Mutating an antibody Fv against a DUF4253 domain-containing protein

The starting design is an antibody Fv, its heavy (HC) and light (LC) chains sitting against helices and loops of a DUF4253 domain-containing protein. Nothing here was made or measured; all structures and binding effects are computed.

Target sequence: MPADVLRMWVYEVSDHFDDHAAAMRRLMPQLARAMADGSLDGIGWGAHGLSRVNWRSWPAEQAAAVEAFVHAWWQDQLTAPEPPYPMEDVFETCASVARTVTPFLDGWVPGPVADGHLAHCVDDWLYDLLSDSDPFRWWYDDSRDAGVARLRTWLTQQAAPRLRACGQPDLAIRAELLALPYDERWAHPYWATASATN

Starting design: VH: EVQLQESGPSLVKPSQTLSLTCSVTGDSITNGVWNWIRKFPGNKLEYMGYIKSSGYTDYSPSLKSRISITRDTSKNQHYLQLNSVTSEDTATYYCASASRSDYFIFLYWGQGTTLTVSS VL: DIVMTQSHKFMSTSVGHRVSITCKASQDVKVLLAWYQQKPGQSPKLLIYWTTNRFTGVPDRFTGSGSGTDFTLTISNVQSEDLADYFCQQSAGSPPTFGGGTKLEIK

Folding the sequences together gives this model.
């Protein structure tokens, strides 16, 4: 199936919940292959389609395959120096499909490549989070709020020390500011010495 | 240094759609945040909306029903579309760049293009 | 929307003098305040962001100060090329909004 037809099925069929779920189940092997080899144009499209179905209610073998793919794909992309998709998009895809951030954050083990991806994703997330806004674009269901809350905690407690240790003290300080109430974040002396061009 | 240049028609009739192009050199539009701002006769600046490197868009609430911002990364261009224009949309239109550090610090501006809505 | 007010639409000064341009926000905008310069026939240029930080290439005679709702752009040792409109802009609320501008004239 050509990638543009696969994309149409993922996005354009979403208006019919029962038909959409059946289509996604039949297309899942092709979607997984396209995501893994980077041939799917625009990764958020896959997250939009698959995250809107209750795939955990599928036959046990198929549900297990979705679970295994999402975790294996995340680990593969974390070790890729130049992944085919932006890592923040890969993260949101995994998190929205799994309806949790926890296993992907827990599995983000230190390493030169993985730390580079961490700095990139944190840089993409921080302005929205510091503004008390949501950094996610395709996570539509109500598990999103719990995911954002967990991410905020993980950034202040786990990511900030790693960022400082890997030569990213500016990102580390901004991540630490998330632990403060909104008014105290933006009153913090950091902003008088910070650069908007980094 | 990032440089931006707006292009498009200088005159549009009421009820038509305004379409403008922002051409970017010196950086890829897959980096940073790309904004549209307009300046009315009488010197009033109004923020319109942005497109992020990922393709995500957000718009000023007053324009949200009429505005669309899109991009073509192969041409390094982003586009403003404003539907159902009236004489109140007569303005100079600017595109501007920002970084992920703050979407609303407009680091570099295009030269601007003046658009008149007139029958 | 947060209303940004620049109470002086016009100000006059002489080369070598000091001028202060004020901006007042209708609610607390924290540090999230920028200043732009627009010379005649040109596009706006960023001067100051996050209240006090000068953008790359901006002379040190431009300084920003203030907090909360009251902000000031100070131009010391004014030069003839400082003839421009000056706009403040907040980004604490959505949408970001601009002041009405202050035109600086050089006698």
């Amino acid at each position: 199936m050509p990638a543009d037809v696969l994309r149409m099925w993922v996005y354009e069929v979403s208006d019919h919940f029962d038909d959409h779920a059946a289509a996604m189940r039949r297309l899942m092997p092709q979607l997984a292959r396209a995501m893994a080899d980077g041939s799917l144009d625009g990764i958020g499209w896959g997250a939009h389609g698959l995250s809107r179905v209750n795939w955990r209610s599928w036959p046990a073998e198929q549900a297990a395959a979705v679970e295994a793919f999402v975790h294996a794909w995340w680990q593969d992309q974390l070790t890729a120096p130049e992944p085919p998709y932006p890592m923040e998009d890969v993260f949101e895809t995994c998190a929205s499909v799994a309806r949790t951030v926890t296993p992907f954050l827990d599995g983000w083990v230190p390493g030169p490549v993985a730390d580079g991806h961490l700095a990139h994703c944190v840089d993409d997330w921080l302005y929205d989070l510091l503004s008390d806004s949501d950094p996610f674009r395709w996570w539509y269901d109500d598990s999103r709020d719990a995911g954002v809350a967990r991410l905020r905690t993980w950034l202040t407690q786990q990511a900030a020390p790693r960022l400082r240790a890997c030569g990213q003290p500016d990102l580390a300080i901004r991540a630490e500011l998330l632990a403060l109430p909104y008014d105290e974040r933006w009153a913090h002396p950091y902003w008088a010495t910070a650069s908007a061009t980094n | 240094e990032v440089q931006l240049q707006e292009s498009g028609p200088s005159l549009v009739k009421p009820s038509q759609t305004l379409s403008l192009t922002c051409s970017v050199t010196g950086d890829s539009i897959t980096n940073g945040v790309w904004n549209w701002i307009r300046k009315f006769p009488g010197n009033k600046l109004e923020y319109m909306g942005y497109i992020k490197s990922s393709g995500y868009t957000d718009y000023s609430p007053s324009l949200k029903s009429r505005i669309s911002i899109t991009r073509d990364t192969s041409k390094n261009q982003h586009y403003l579309q404003l539907n159902s224009v009236t004489s109140e949309d007569t303005a100079t239109y600017y595109c501007a760049s920002a970084s992920r550090s703050d979407y609303f610090i407009f680091l570099y501006w295009g030269q601007g293009t003046t658009l008149t809505v007139s029958s | 929307d947060i209303v940004m007010t620049q109470s002086h639409k016009f100000m006059s000064t002489s080369v070598g003098h000091r001028v202060s341009i004020t901006c007042k926000a209708s609610q607390d905008v924290k540090v999230l305040l920028a200043w732009y310069q627009q010379k005649p026939g040109q596009s706006p240029k960023l001067l100051i962001y996050w209240t006090t930080n000068r953008f790359t290439g901006v002379p040190d005679r431009f300084t920003g100060s203030g907090s909360g709702t009251d902000f000031t752009l100070t131009i010391s040792n004014v030069q003839s090329e400082d003839l421009a409109d000056y706009f403040c802009q907040q980004s604490a609320g959505s949408p970001p909004t601009f002041g009405g501008g202050t035109k600086l004239e050089i006698k």

Numbering runs sequentially along each chain. Residues marked HC or LC are the binder's; unmarked ones are the target's. The HC faces Asp123, Asp124, Tyr127 and Asp128, while the LC covers Tyr182, Asp183, Trp186 and Trp191. Both reach the tail around Ala196. Each mutant is built on, and compared with, the incumbent, the best design so far.

What does LC Tyr49→Met + LC Phe55→Asp do? The framework tyrosine lies against Ser195 and Ala196, hydrogen-bonding to the latter's backbone, and the phenylalanine meets Thr197.

Result: Predicted affinity is far lower, and the mutant cannot be placed reliably. Methionine has no hydroxyl and aspartate puts charge in place of a ring, so either could loosen the hold on the tail.

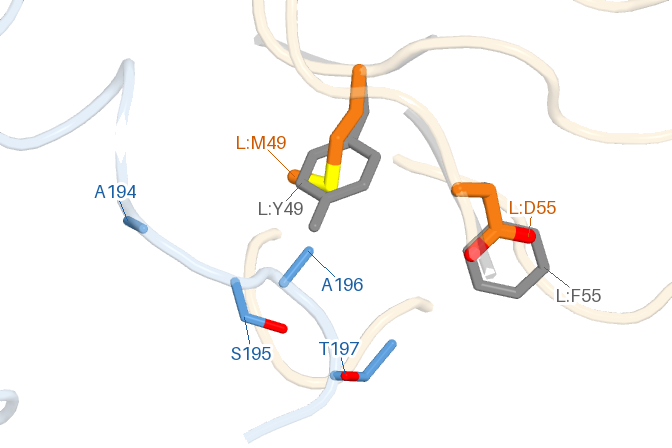
LC Tyr49→Met + LC Phe55→Asp overlaid on the incumbent's pose by Ala194 to Thr197, with old side chains gray, new ones orange and target residues blue. Each close-up shows one of several predicted models, with close polar atoms joined by dashes; the text goes by what most predictions agree on, which may be fewer bonds.

How does HC Ser54→Glu + LC Trp50→Gln fare? The serine grazes Asp89 and Arg137; the tryptophan spans Trp191 and Ala194 to Ala196.

Result: The modelled interaction gets much weaker, with no dependable pose. Glutamine probably cannot replace the broad indole surface, though the glutamate may contribute.

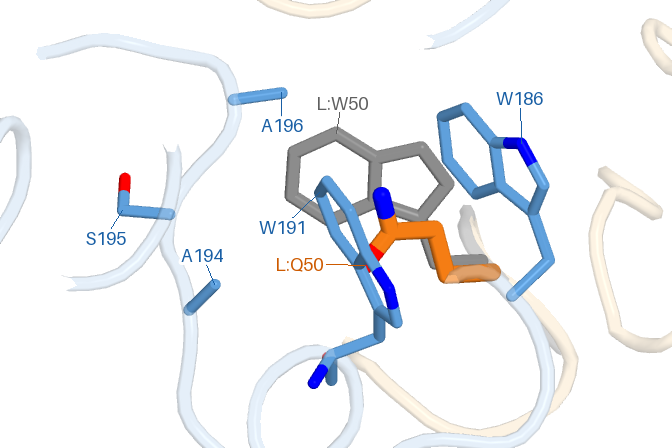
LC Trp50→Gln overlaid on the incumbent's pose near Trp186, Trp191 and Ala196.

What about LC Leu32→Asn + LC Tyr49→Val? The leucine rests against Trp186, and the tyrosine holds Ser195 and Ala196.

Result: The calculation strongly disfavors the pair and finds no convincing arrangement. Polar asparagine may suit a tryptophan face poorly, and valine lacks tyrosine's reach and hydroxyl.

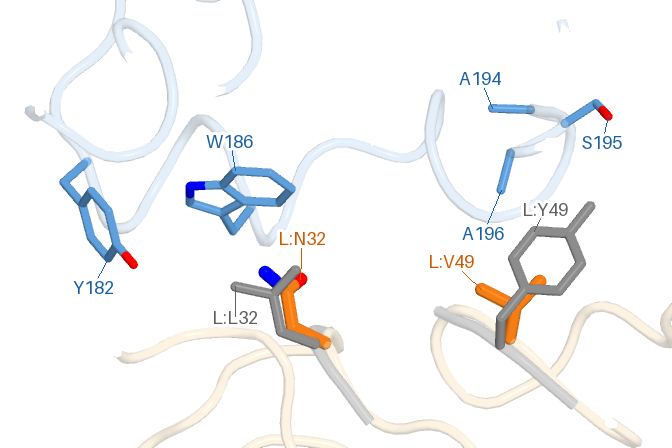
LC Leu32→Asn + LC Tyr49→Val overlaid on the incumbent's pose near Trp186 and Ala196.

What follows from HC Tyr103→Leu + LC Ser91→Arg? The tyrosine contacts Tyr127 and hydrogen-bonds to Asp128, while the serine only brushes Tyr127.

Result: The predicted effect is sharply negative, leaving the pose uncertain. Leucine cannot donate that hydrogen bond, and the long arginine might crowd the site.

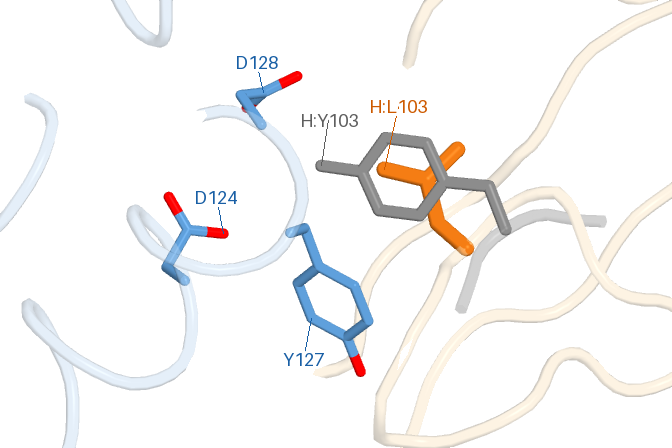
HC Tyr103→Leu beside Asp124, Tyr127 and Asp128.

How does HC Tyr56→Gln + HC Leu107→Met compare? The tyrosine leans on Arg137 and the leucine on Thr197.

Result: Predicted affinity increases, and this mutant becomes the incumbent. HC Gln56 lightly touches Asp134, Phe136 and Arg137, and HC Met107 skims Thr197. Elsewhere, LC Val31 gains a backbone-to-backbone hydrogen bond with Trp186. The lighter contacts do not explain the gain themselves; perhaps flexible side chains let the Fv settle better.

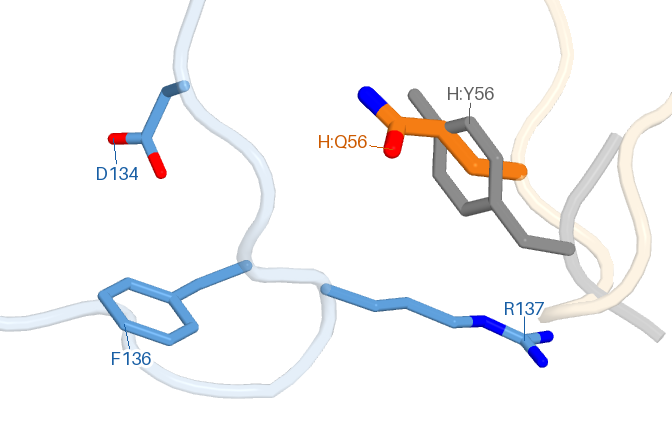
HC Tyr56→Gln beside Asp134, Phe136 and Arg137.

What happens with HC Ser54→Gly + HC Ser101→Ile? In the incumbent, HC Ser54 makes a backbone hydrogen bond to Arg137, and HC Ser101 hydrogen-bonds to Arg174 and touches Ala196.

Result: The modelled interaction gets stronger, so both mutations are carried forward. Glycine keeps the backbone bond, which needs no side chain, and isoleucine nestles against Arg174, Ala196 and Asn198. That wider contact may outweigh the loss of the serine's bond to Arg174, the HC Asp102 bond to Tyr127 and the LC Phe55 contact with Thr197. Neither mutation is tested alone.

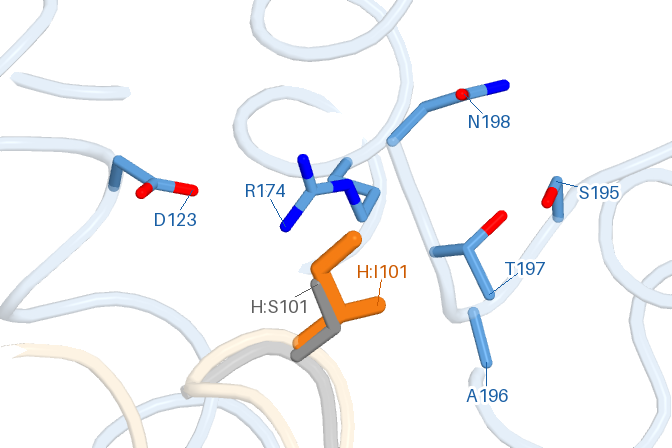
HC Ser101→Ile among Arg174, Ala196 and Asn198.

What does HC Gly54→Ser + HC Tyr103→Lys bring? The glycine's backbone bonds to Arg137, and the tyrosine engages Tyr127 and Asp128.

Result: Predicted affinity decreases steeply. The lysine touches Tyr127 and forms a salt bridge with Asp128, but sits near the likewise positive Arg137. The serine now meets Pro86. Despite some new contacts elsewhere, HC Asp102 and HC Phe104 leave Tyr127, and HC Arg100 leaves Asp124. One salt bridge seemingly cannot repay the repulsion and disturbed packing.

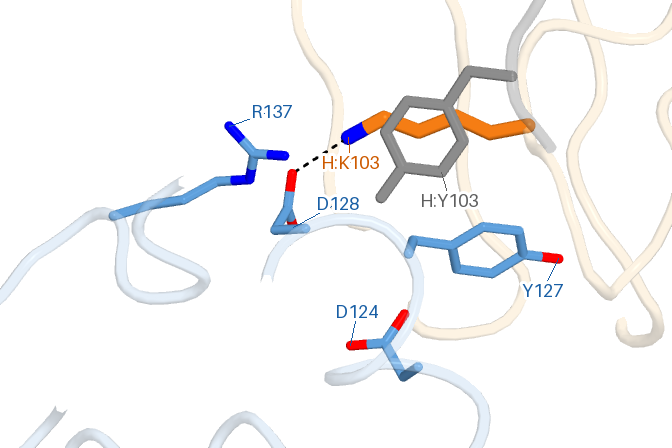
HC Tyr103→Lys with Tyr127, Asp128 and Arg137.

How about HC Gln56→Trp + HC Ile101→Val? The glutamine rests against Arg137, and the isoleucine against Arg174, Ala196 and Asn198.

Result: This pair is heavily disfavored by the calculation. Tryptophan reaches Gly44, Arg137 and Trp138, while valine keeps only Arg174. New bonds form to Glu88, but HC Lys52 loses its Asp128 salt bridge and nears Arg137, and HC Gly54 loses its backbone bond. Added bulk and a reduced hold on the tail may together shift the HC.

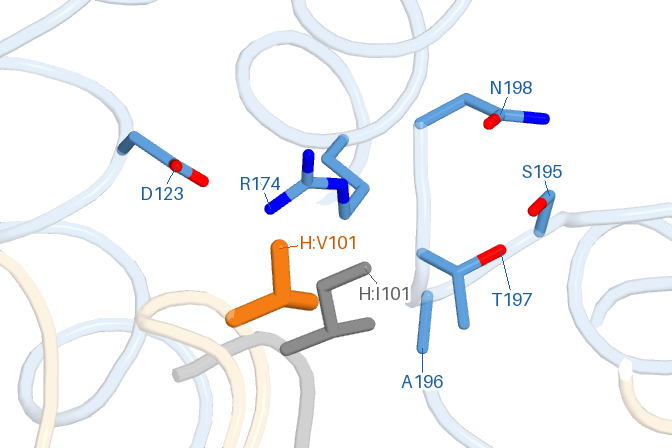
HC Ile101→Val near Arg174, Ala196 and Asn198.

What comes of HC Tyr103→Trp + HC Phe104→Leu? Both original rings contact Tyr127, and the tyrosine also bonds to Asp128.

Result: The predicted effect is strongly negative, and no reliable pose emerges. Both replacements are hydrophobic, which suggests that ring shape or the hydroxyl matters beyond greasiness.

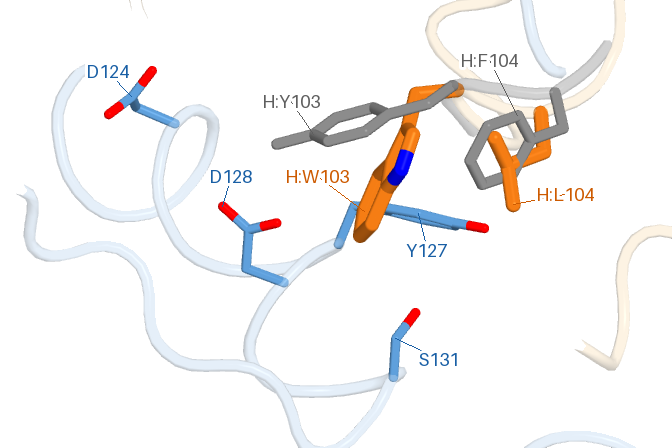
HC Tyr103→Trp + HC Phe104→Leu overlaid on the incumbent's pose near Tyr127 and Asp128.

Where does HC Tyr103→Leu + LC Lys30→His lead? The tyrosine sits at Tyr127 and Asp128; the lysine lies along Tyr182 and Trp186 and forms a salt bridge with Asp183.

Result: Predicted affinity is much lower, with the placement unresolved. Histidine is shorter and mostly neutral, so the pair probably gives up an aspartate partner on each chain.

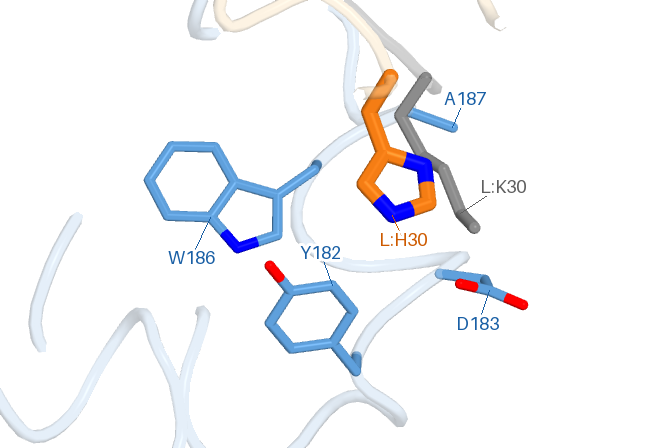
LC Lys30→His beside Tyr182, Asp183 and Trp186.

What is the effect of HC Tyr50→Phe + HC Ile101→Thr? The tyrosine just reaches Asp128, and the isoleucine bridges Arg174, Ala196 and Asn198.

Result: The modelled interaction gets far weaker and lacks a trustworthy pose. Threonine offers less nonpolar surface, but earlier designs tolerated serine there, so the missing tyrosine hydroxyl may matter too. The contacts leave this largely unexplained.

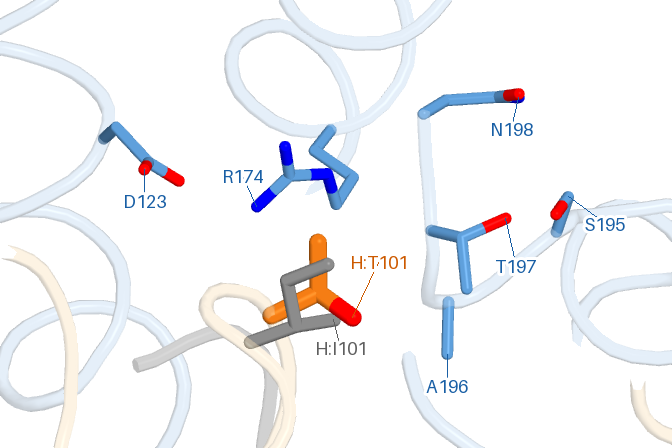
HC Ile101→Thr near Arg174, Ala196 and Asn198.

How does HC Phe104→Pro + HC Met107→Leu perform? The phenylalanine contacts Tyr127, while the methionine brushes Ala196 and Thr197.

Result: Predicted affinity decreases greatly, and the Fv adopts a different pose. Proline makes no consistent target contact, and leucine now meets Tyr127. Since the starting design had this leucine, the likelier cause is proline, which removes an aromatic ring and constrains the loop.

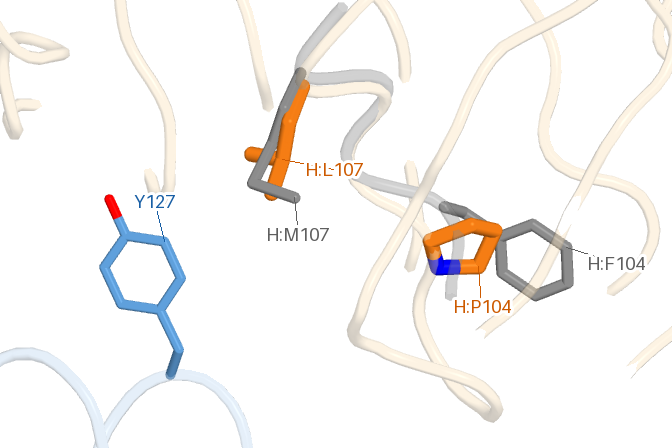
HC Phe104→Pro + HC Met107→Leu near Tyr127, with the incumbent overlaid on the mutant's pose.

What about LC Asn53→Tyr + LC Ser91→Thr? The asparagine touches Ala192 and hydrogen-bonds to the backbone of Trp191 and Ala194; the serine grazes Tyr127.

Result: The calculation disfavors this mutant by a wide margin and cannot settle its position. Tyrosine is unlikely to reproduce a compact amide's two backbone bonds, and threonine's extra methyl could add crowding.

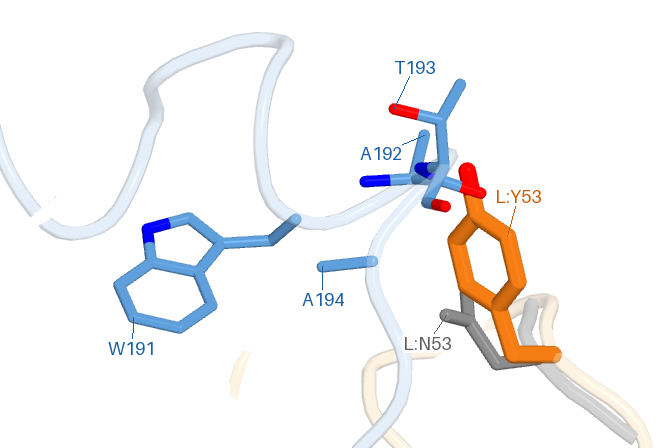
LC Asn53→Tyr overlaid on the incumbent's pose by Trp191 to Ala194.

What does HC Arg100→Leu + LC Tyr49→Ile change? The arginine forms a salt bridge with Asp123 and touches Asp124, and the tyrosine bonds to the Ala196 backbone.

Result: Predicted affinity is drastically lower, without a credible pose. Neither aliphatic replacement can make those polar bonds, a plausible cost on both chains.

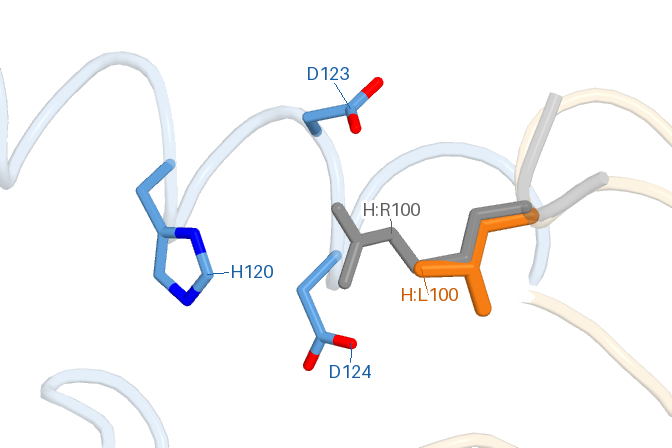
HC Arg100→Leu overlaid on the incumbent's pose near His120, Asp123 and Asp124.

How does HC Ser99→Val + HC Phe104→Trp turn out? The serine hydrogen-bonds to the Ala196 backbone, and the phenylalanine lies against Tyr127.

Result: The predicted effect is negative and large, and the binding mode is unclear. Valine lacks the hydroxyl, and tryptophan may not fit the space phenylalanine fills.

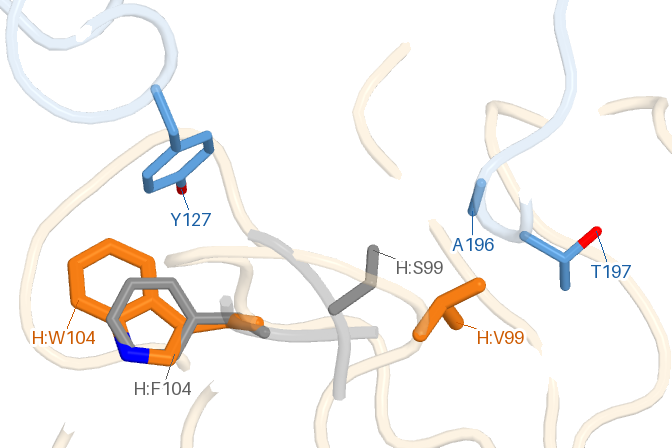
HC Ser99→Val + HC Phe104→Trp overlaid on the incumbent's pose near Tyr127, Ala196 and Thr197.

The best design overall carries HC Ser54→Gly + HC Tyr56→Gln + HC Ser101→Ile + HC Leu107→Met. Its predicted affinity is higher than the starting design's, and its interface is modelled with moderate confidence.

Final design: VH: EVQLQESGPSLVKPSQTLSLTCSVTGDSITNGVWNWIRKFPGNKLEYMGYIKSGGQTDYSPSLKSRISITRDTSKNQHYLQLNSVTSEDTATYYCASASRIDYFIFMYWGQGTTLTVSS VL: DIVMTQSHKFMSTSVGHRVSITCKASQDVKVLLAWYQQKPGQSPKLLIYWTTNRFTGVPDRFTGSGSGTDFTLTISNVQSEDLADYFCQQSAGSPPTFGGGTKLEIK

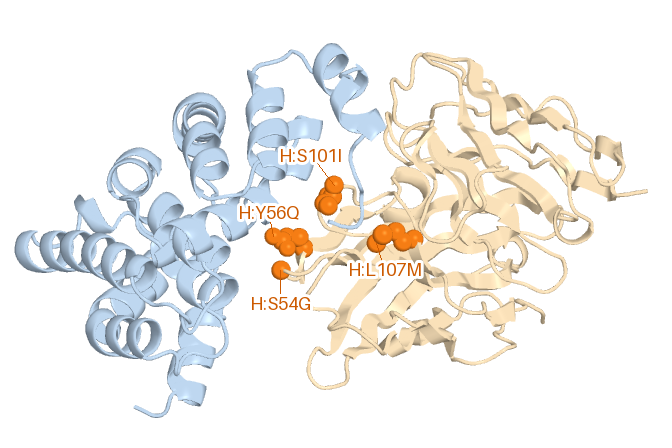
The whole final complex, with the target pale blue, the binder pale orange and side chains that differ from the start as orange spheres.

What does this target want from a binder? Because mutations came in pairs, preferences at single positions are inferences. The predictions favor positive side chains facing its aspartates: HC Arg100 at Asp123, HC Lys52 at Asp128 and LC Lys30 at Asp183. They favor tyrosine at HC 103 and phenylalanine at HC 104 against Tyr127, and nonpolar LC Val31, LC Leu32 and LC Trp50 over Trp186 and Trp191. The tail's backbone suits hydrogen-bonding side chains at HC Ser99, LC Tyr49 and LC Asn53.

Favored changes lie around this core: isoleucine at HC 101 between Arg174 and the tail, flexible methionine at HC 107, and glycine at HC 54 and glutamine at HC 56 beside Arg137. The predictions argue against positive charge or tryptophan's bulk near Arg137, reshaping the rings at Tyr127, and trading salt bridges or hydrogen bonds in the core for nonpolar side chains.